The target was the plasmid stabilization protein ParE from Mesorhizobium.

Target sequence: MRHELTQPAERDIRDILRNSMQMFGPQQVRSYARIIERGLELVSEDPDRPGSIERDELAAGVRLLHLEIAARRRGGAAHCLYYMKGRLSDETIGVIVVRVLHERMEPRHRVIRALKNVARAKAGSPEIPDGDEPSSGPGSSFESS

Starting binder sequence: EYPRRFFLYDPLSWAEMEELLQEYKEVLKKRRASSSSSRKVLEIALELMEEYLEELRAKYEEYYEEE

Structure prediction before any mutation:
């Protein structure tokens, strides 16, 4: 089946790859991007595949796949895909990749917030950040930059 | 293993970066044809490599003046 990334998941991947560029250079970026791509393929082919882990305590239907499985090398990855089945933007049933988090990150609040963004998008509501209305914002107009 | 800062500040790696970009663009073209659903990851990596190349070009022009 197909997959889609939430905006937080896309930013997670961008941050991971940017860090790889800074730490190890473009060859590692290419290598790690392929590992992530492979992980996305694995969960799209079989969301319930062996090696994936139920994480229903985060939210109903959420599963985890550690990217080391996609890397097929010892120590080849340190990040986890958090995903679930759901209706995609083209109305087909597929895999929604909610977040991509380092294995040492606490996932609960990060996953929950990303799922709220997915629910708002499906309802046709714009993704509006709660709260940071800059009627006299503490720094500057964060949004203008 | 491979020197990381070598890519950032070595003018001789410029041509290698452009070759890597071209290879990656060809990979991306093949992924579009195969309708791979993971194409977004490769696009993000390409964007980062392009940004990196533009930074190198800017530093080159600043360091070596004009051409």
């Amino acid at each position: 089946m197909r997959h889609e990334l939430t905006q937080p998941a896309e930013r997670d991947i961008r941050d991971i790859l940017r860090n790889s560029m800074q730490m190890f250079g473009p060859q590692q970026v290419r290598s790690y991007a392929r590992i992530i791509e492979r992980g996305l393929e694995l969960v799209s082919e079989d969301p319930d595949r062996p090696g994936s882990i139920e994480r229903d305590e985060l939210a109903a239907g959420v599963r985890l796949l550690h990217l080391e499985i996609a890397a097929r090398r010892r120590g080849g990855a340190a990040h986890c895909l958090y995903y679930m089945k759901g209706r995609l933007s083209d109305e087909t049933i597929g895999v929604i990749v909610v977040r991509v988090l380092h294995e040492r990150m606490e996932p609960r609040h990060r996953v929950i917030r990303a799922l709220k963004n997915v629910a708002r998008a499906k309802a046709g509501s714009p993704e509006i950040p709660d709260g940071d209305e800059p009627s006299s914002g503490p720094g500057s107009s964060f949004e203008s930059s | 293993e491979y020197p990381r800062r070598f890519f950032l500040y070595d003018p001789l790696s410029w041509a290698e970066m452009e070759e890597l970009l071209q290879e990656y663009k060809e990979v991306l073209k093949k992924r579009r044809a195969s309708s791979s659903s993971s194409r977004k990851v490769l696009e993000i990596a390409l964007e980062l490599m392009e940004e990196y190349l533009e930074e190198l070009r800017a530093k080159y022009e600043e360091y070596y003046e004009e051409e």

All structures and binding changes here came from a computational model assessing predicted interfaces, and none was measured.

Carrying Ser37Gly, the binder was predicted to bind better than the starting design. Ser37, in the binder's second helix, had packed against and hydrogen-bonded to the target's His3, whereas glycine only grazed His3, Leu5 and Leu40. The backbone of binder Ser38 picked up a hydrogen bond to His3, and binder Leu12 gained contact with the target's Gln27. Removing the side chain may have let the backbone settle against the target's strand. This became the best design so far.

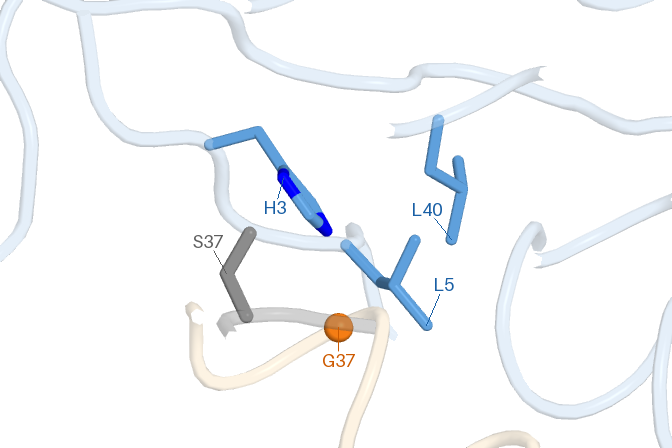
Ser37Gly near target His3, Leu5 and Leu40, with the old binder laid onto the new pose, the old side chain gray, the new residue orange and the target's residues blue. Here and below, any dashes link polar atoms that lie close in one sampled model; the description keeps to bonds found in a majority of the models.

Next to the best design so far, the Ile44Leu + Ala45Tyr mutant bound better in the model. At position 44 in the second helix, packing moved from the target's Arg14 and Leu17 to Ile13 and Arg14. Ala45 had hardly reached the target, but tyrosine lay against Val29 and Arg30, plausibly filling space that a methyl group left empty.

The pose also shifted. In the binder's first helix, Glu23 and Val27 now packed on the target's Arg30, and Glu23 gained a salt bridge to Arg34. Binder Leu12, Met17 and Leu20 lost contacts with Gln27, Pro26 and Arg30, respectively. The two mutations could not be credited separately, and both were kept.

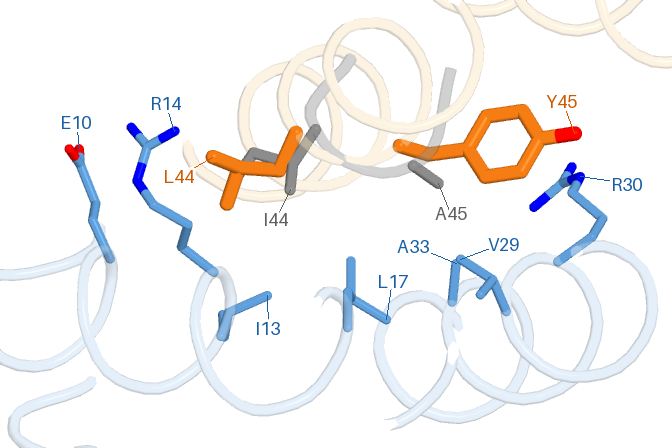
Ile44Leu + Ala45Tyr with target Ile13, Arg14, Leu17, Val29 and Arg30.

With Glu23Asp + Lys30Phe + Glu51Lys, the binder was predicted to be weaker than the best design so far. The shorter Asp23 still touched the target's Arg30 but lost the salt bridges to Arg30 and Arg34. Phe30 gave up the lysine's salt bridge to target Glu37, although it also removed a positive charge near Arg30. Lys51 reversed the charge that had paired with target Arg18 and made no steady contact. Losing ion pairs on both helices was the likely cost, and the mutant was dropped.

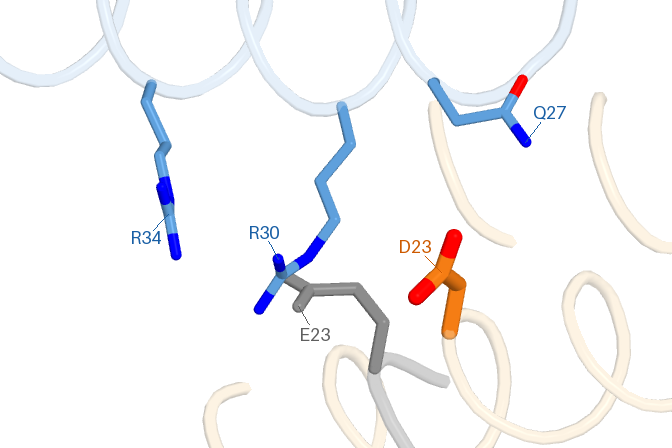
Glu23Asp with target Gln27, Arg30 and Arg34.

Ser38Val + Tyr52Ser left the predicted hold on the target looser than that of the best design so far. Val38 traded the backbone hydrogen bond to the target's His3 for packing on Glu37 and Leu40. Farther along the second helix, Tyr52 had covered the target's Met21 and Pro26, while serine only brushed Met21. Uncovering that nonpolar patch could have outweighed the valine's new contacts, though this mutant alone could not show it. It was not kept.

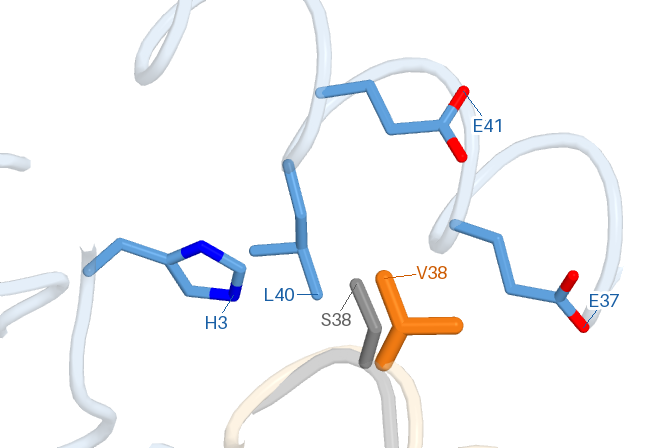
Ser38Val with target His3, Glu37, Leu40 and Glu41.

Carrying Leu42Val + Leu48Val, the binder had poorer predicted binding than the best design so far. Leu42 had packed on the target's Glu37, which valine scarcely reached. Val48 kept the leucine's contacts with target Leu17 and Arg18 and added Met21. The first helix rearranged too: Leu20 left the target's Pro26 for Arg30, and Glu23 lost its packing on Arg30 and its salt bridge to Arg34. Binder Met17 gained contact with Pro26, and binder Arg31 paired with Glu37. The local loss at 42 made it the likelier cause, but both mutations were set aside.

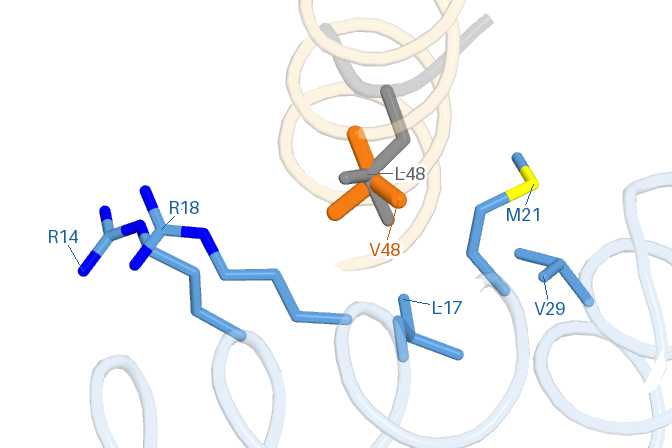
Leu48Val with target Leu17, Arg18 and Met21.

Next to the best design so far, the Tyr2Ser + Phe6Tyr mutant was predicted to bind about equally well. Both positions lay in the binder's N-terminal loop. Tyr2 had grazed the target's Gln22 and Phe6 had packed on Met21, and neither replacement made steady contact. These loop contacts apparently contributed little, and the design stayed as it was.

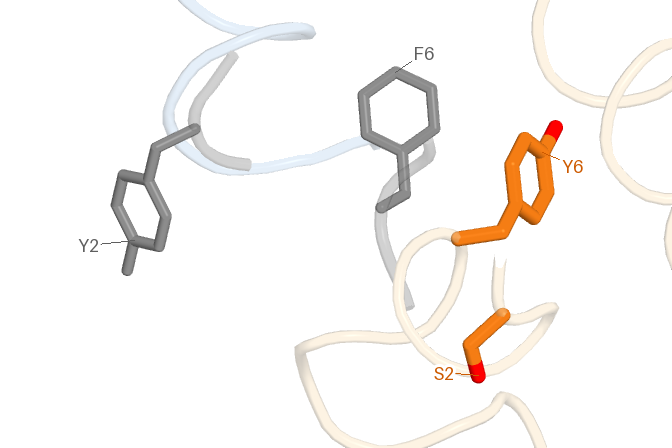
Tyr2Ser + Phe6Tyr, with the old binder laid onto the new pose and no target residue close enough to draw.

With Lys30Arg + Tyr45Ile, the binder was predicted to be far weaker than the best design so far. The model could not place it with confidence, so there were no new contacts to read. Arginine preserved the charge that had paired with the target's Glu37, but put a bulkier cation near the target's own Arg30. Isoleucine removed the ring that had lain on Val29 and Arg30. Losing the ring seemed the more disruptive change, although neither was tested alone. The mutant was discarded.

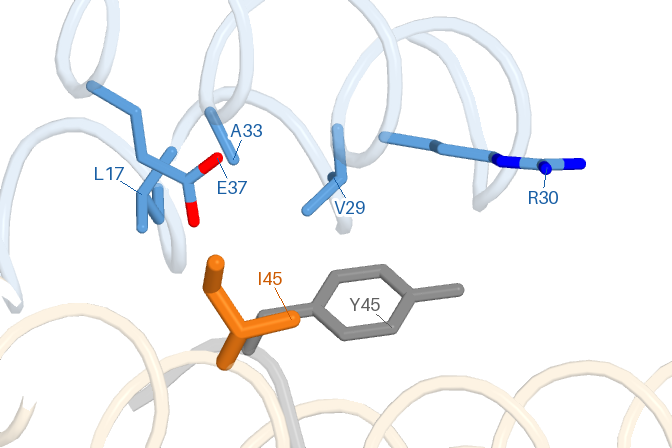
Tyr45Ile with target Val29, Arg30 and Ala33.

Phe6Tyr + Val41Ala + Tyr52Phe left the modelled grip much looser than that of the best design so far, again without a reliable pose. Phe6Tyr had already been tolerated alongside Tyr2Ser, and Phe52 retained a ring that could in principle cover the target's Met21 and Pro26. Val41 had sat among the target's Ile13, Ala33, Ile36 and Glu37, where alanine would probably leave a cavity. That made it the main suspect, though a role for the Tyr52 hydroxyl could not be excluded. None was kept.

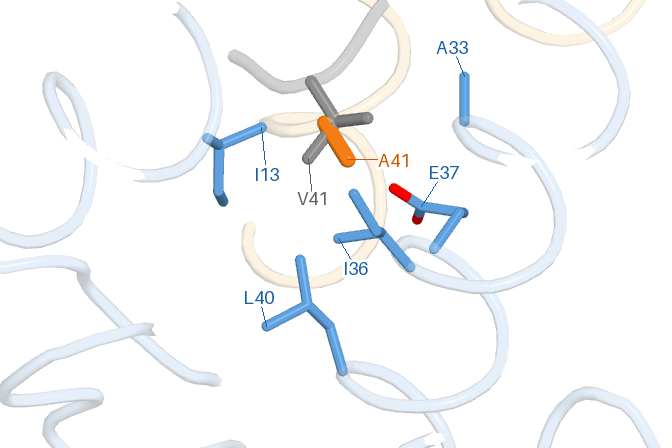
Val41Ala with target Ile13, Ala33, Ile36 and Glu37.

Carrying Pro3Ile + Leu44Asp + Glu51Tyr, the binder fell far below the best design so far in predicted binding and had no trustworthy pose. Pro3, in the loop, had made no steady contact. Leu44 had packed on the target's Ile13 and Arg14, and an aspartate there would have to shed water against nonpolar surface, even with an arginine nearby. Tyr51 also removed the charge that paired with target Arg18. Either helix mutation could have done the damage, and the mutant was dropped.

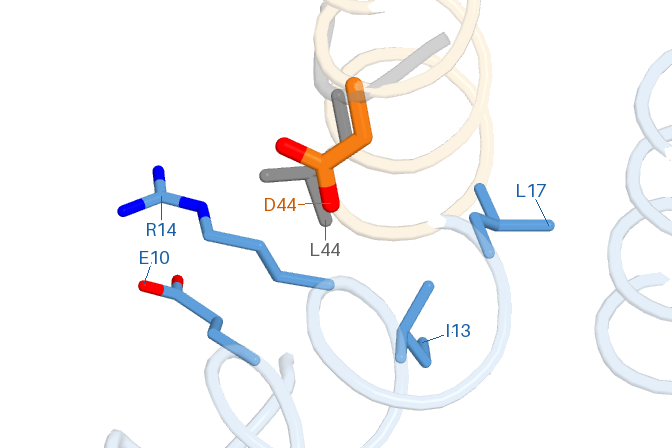
Leu44Asp with target Glu10, Ile13, Arg14 and Leu17.

Next to the best design so far, the Ser38Val + Leu48Val mutant was computed to bind better. Val38 packed on the target's Glu37 in place of the backbone hydrogen bond to His3, and Val48 again added Met21 to its contacts with target Leu17 and Arg18. Extra nonpolar contact may have explained the gain. Each mutation had appeared earlier in a weaker mutant, which pointed to their former partners, Tyr52Ser and Leu42Val, as the probable causes of those losses. Both valines were carried forward.

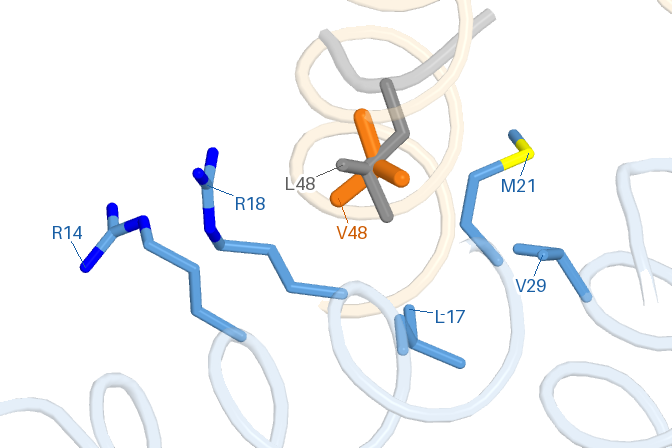
Leu48Val with target Arg14, Leu17, Arg18 and Met21.

With Met17Leu + Ser36Gly + Glu67Gln, the binder was predicted to be stronger than the best design so far. Binder positions 17, in the first helix, and 67, at the C-terminus, had no steady target contact before or after. Ser36, in the loop between the helices, had grazed the target's His3 and Glu4, and glycine grazed only His3. The contacts did not explain the gain, though a more accommodating loop was one possibility. All three mutations were kept.

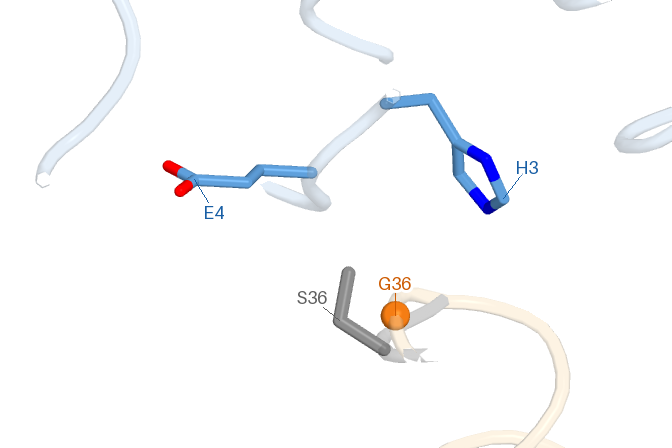
Ser36Gly with target His3 and Glu4.

Glu16Val + Val27Tyr + Met49Ala left the predicted hold far looser than that of the best design so far. Val16 lost the glutamate's faint contact with the target's Gln27, and Tyr27 lost the valine's packing on Arg30. Met49 had packed on the target's Met21 and Pro26, while alanine only skimmed Met21.

Elsewhere, binder Leu17, Tyr24 and Tyr45 gained contacts with Pro26, Arg30 and Met21, respectively. However, Leu20 came off Pro26, and Glu23 lost its packing on Arg30 and its bridge to Arg34. A bulkier residue at 27 and a gap at 49 may together have unseated the first helix. The mutant was not kept.

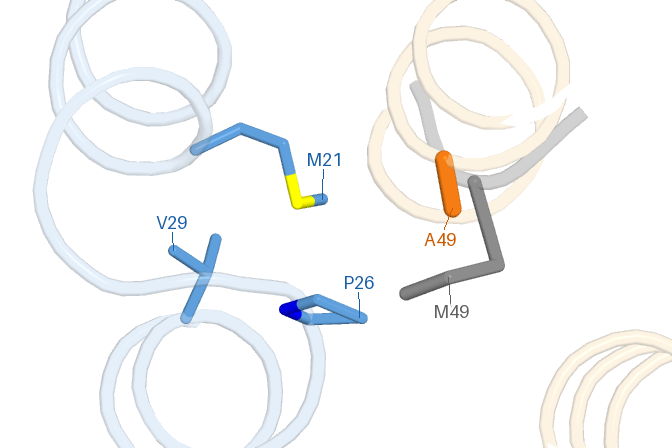
Met49Ala with target Met21, Pro26 and Val29.

Carrying Leu42Glu, the binder was much poorer in modelled binding than the best design so far. Leucine had packed on the target's Glu37. Glutamate made a backbone hydrogen bond to that residue but put two negative charges close together. The pose shifted, and the same Leu20 and Glu23 contacts were lost, as they had been in the Leu42Val mutant. Charge repulsion and lost packing probably both contributed, suggesting that leucine here helped keep the first helix in place. Leu42 stayed.

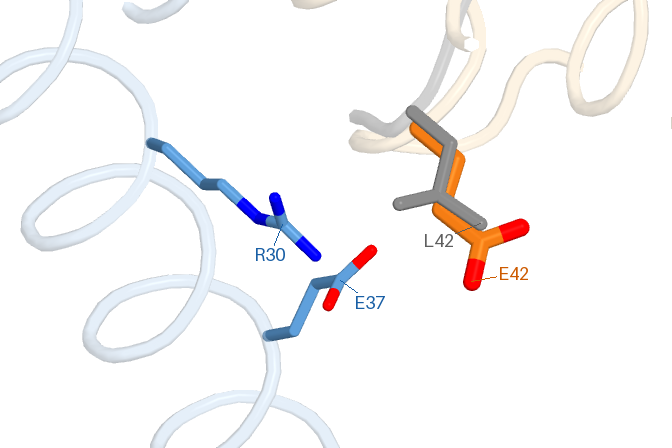
Leu42Glu with target Arg30 and Glu37.

Next to the best design so far, the Leu44Ile + Met49Leu mutant bound about equally well in the model. Ile44 met the target's Glu10, Ile13 and Arg14 just as leucine had. Leu49 lost Pro26 and only brushed Met21. Binder Val27 and Lys30 also moved off the target's Arg30, and Val41 off Ala33. These losses apparently cost little, perhaps offset by less repulsion between Lys30 and Arg30. Neither mutation was adopted.

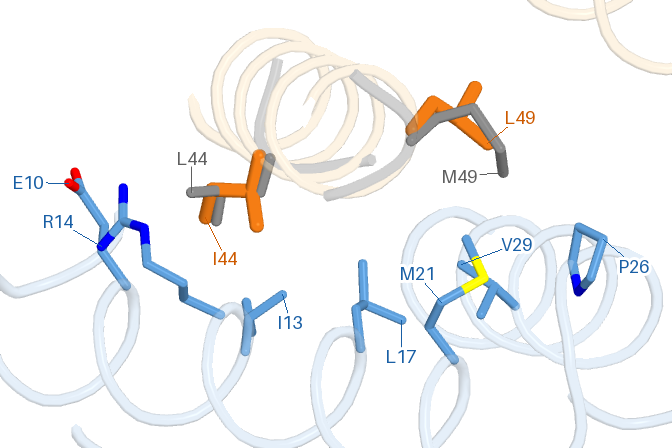
Leu44Ile + Met49Leu with target Glu10, Ile13, Arg14, Met21 and Pro26.

With Gln22Glu + Leu44Ile, the binder was predicted to be about as strong as the best design so far. Position 22, in the first helix, made no steady target contact either way, and Ile44 again preserved the leucine's contacts. The apparent equivalence of the two isomers suggested that Ala45Tyr had driven the earlier gain from Ile44Leu + Ala45Tyr. The design was left unchanged.

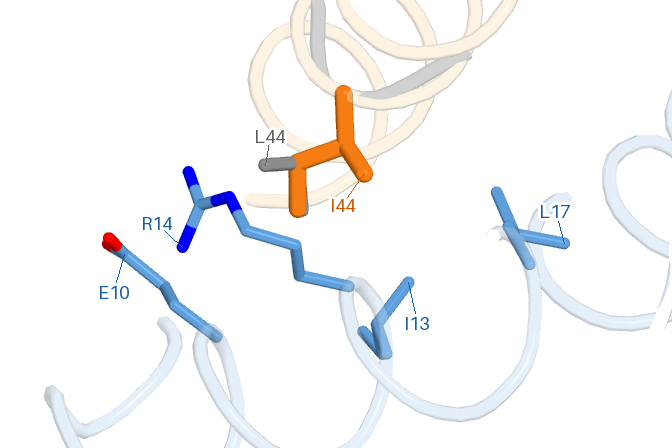
Leu44Ile with target Glu10, Ile13, Arg14 and Leu17.

Leu44Ile + Glu47Asp left the predicted hold about where it was in the best design so far. Ile44 packed as before. Glu47, in the second helix, had packed on the target's Arg14 and formed salt bridges to Arg14 and Arg18, while the shorter aspartate kept only the bridge to Arg14. That seemed sufficient, perhaps because binder Glu51 was still available to Arg18. This mutant was not adopted.

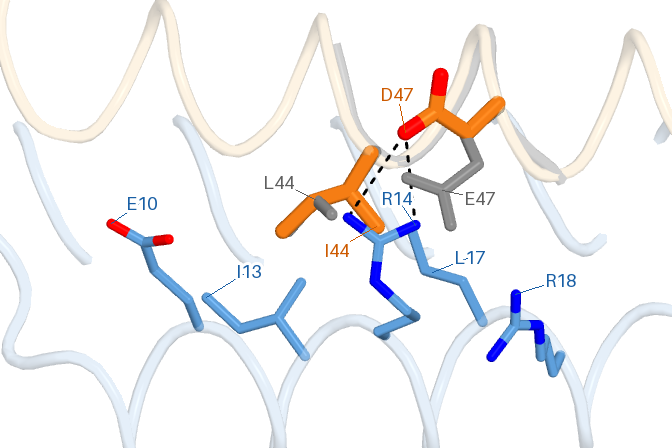
Leu44Ile + Glu47Asp with target Glu10, Ile13, Arg14 and Arg18.

The best design overall carried Met17Leu + Ser36Gly + Ser37Gly + Ser38Val + Ile44Leu + Ala45Tyr + Leu48Val + Glu67Gln. It had a confidently modelled interface and was predicted to bind far better than the starting design.

Final binder sequence: EYPRRFFLYDPLSWAELEELLQEYKEVLKKRRASSGGVRKVLELYLEVMEEYLEELRAKYEEYYEEQ

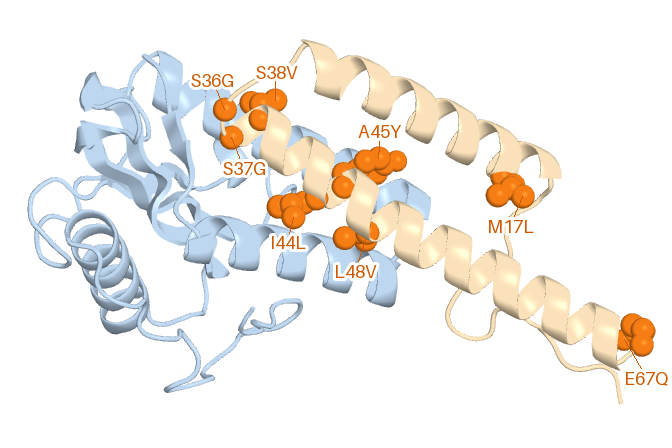
The whole final complex, with the target pale blue, the binder pale orange and the side chains that differ from the start as orange spheres.

For this target, the predictions favored a second helix with a well-filled nonpolar face. That meant Val41 against the target's Ala33 and Ile36, Leu42 against Glu37, and leucine or isoleucine at 44 against Ile13 and Arg14. It also meant Tyr45 over Val29 and Arg30, Val48 against Leu17 and Met21, methionine or leucine at 49, and Tyr52 over Met21 and Pro26. Glycine was preferred to serine at 37, beside the target's His3.

Around that core, the model favored acidic binder residues facing the target's arginines: Glu23 for Arg30 and Arg34, glutamate or aspartate at 47 for Arg14, and Glu51 for Arg18. In the first helix, Leu20 rested on the target's Pro26, Val27 on Arg30, and Lys30 paired with Glu37.

The clearest thing to avoid was a negative charge at binder position 42, next to the target's Glu37. On the less direct evidence of combined mutations, the predictions also disfavored a charge at 44, small side chains at 41, 42, 49 or 52, loss of the ring at 45, and removal of the salt bridges at 23, 30 and 51.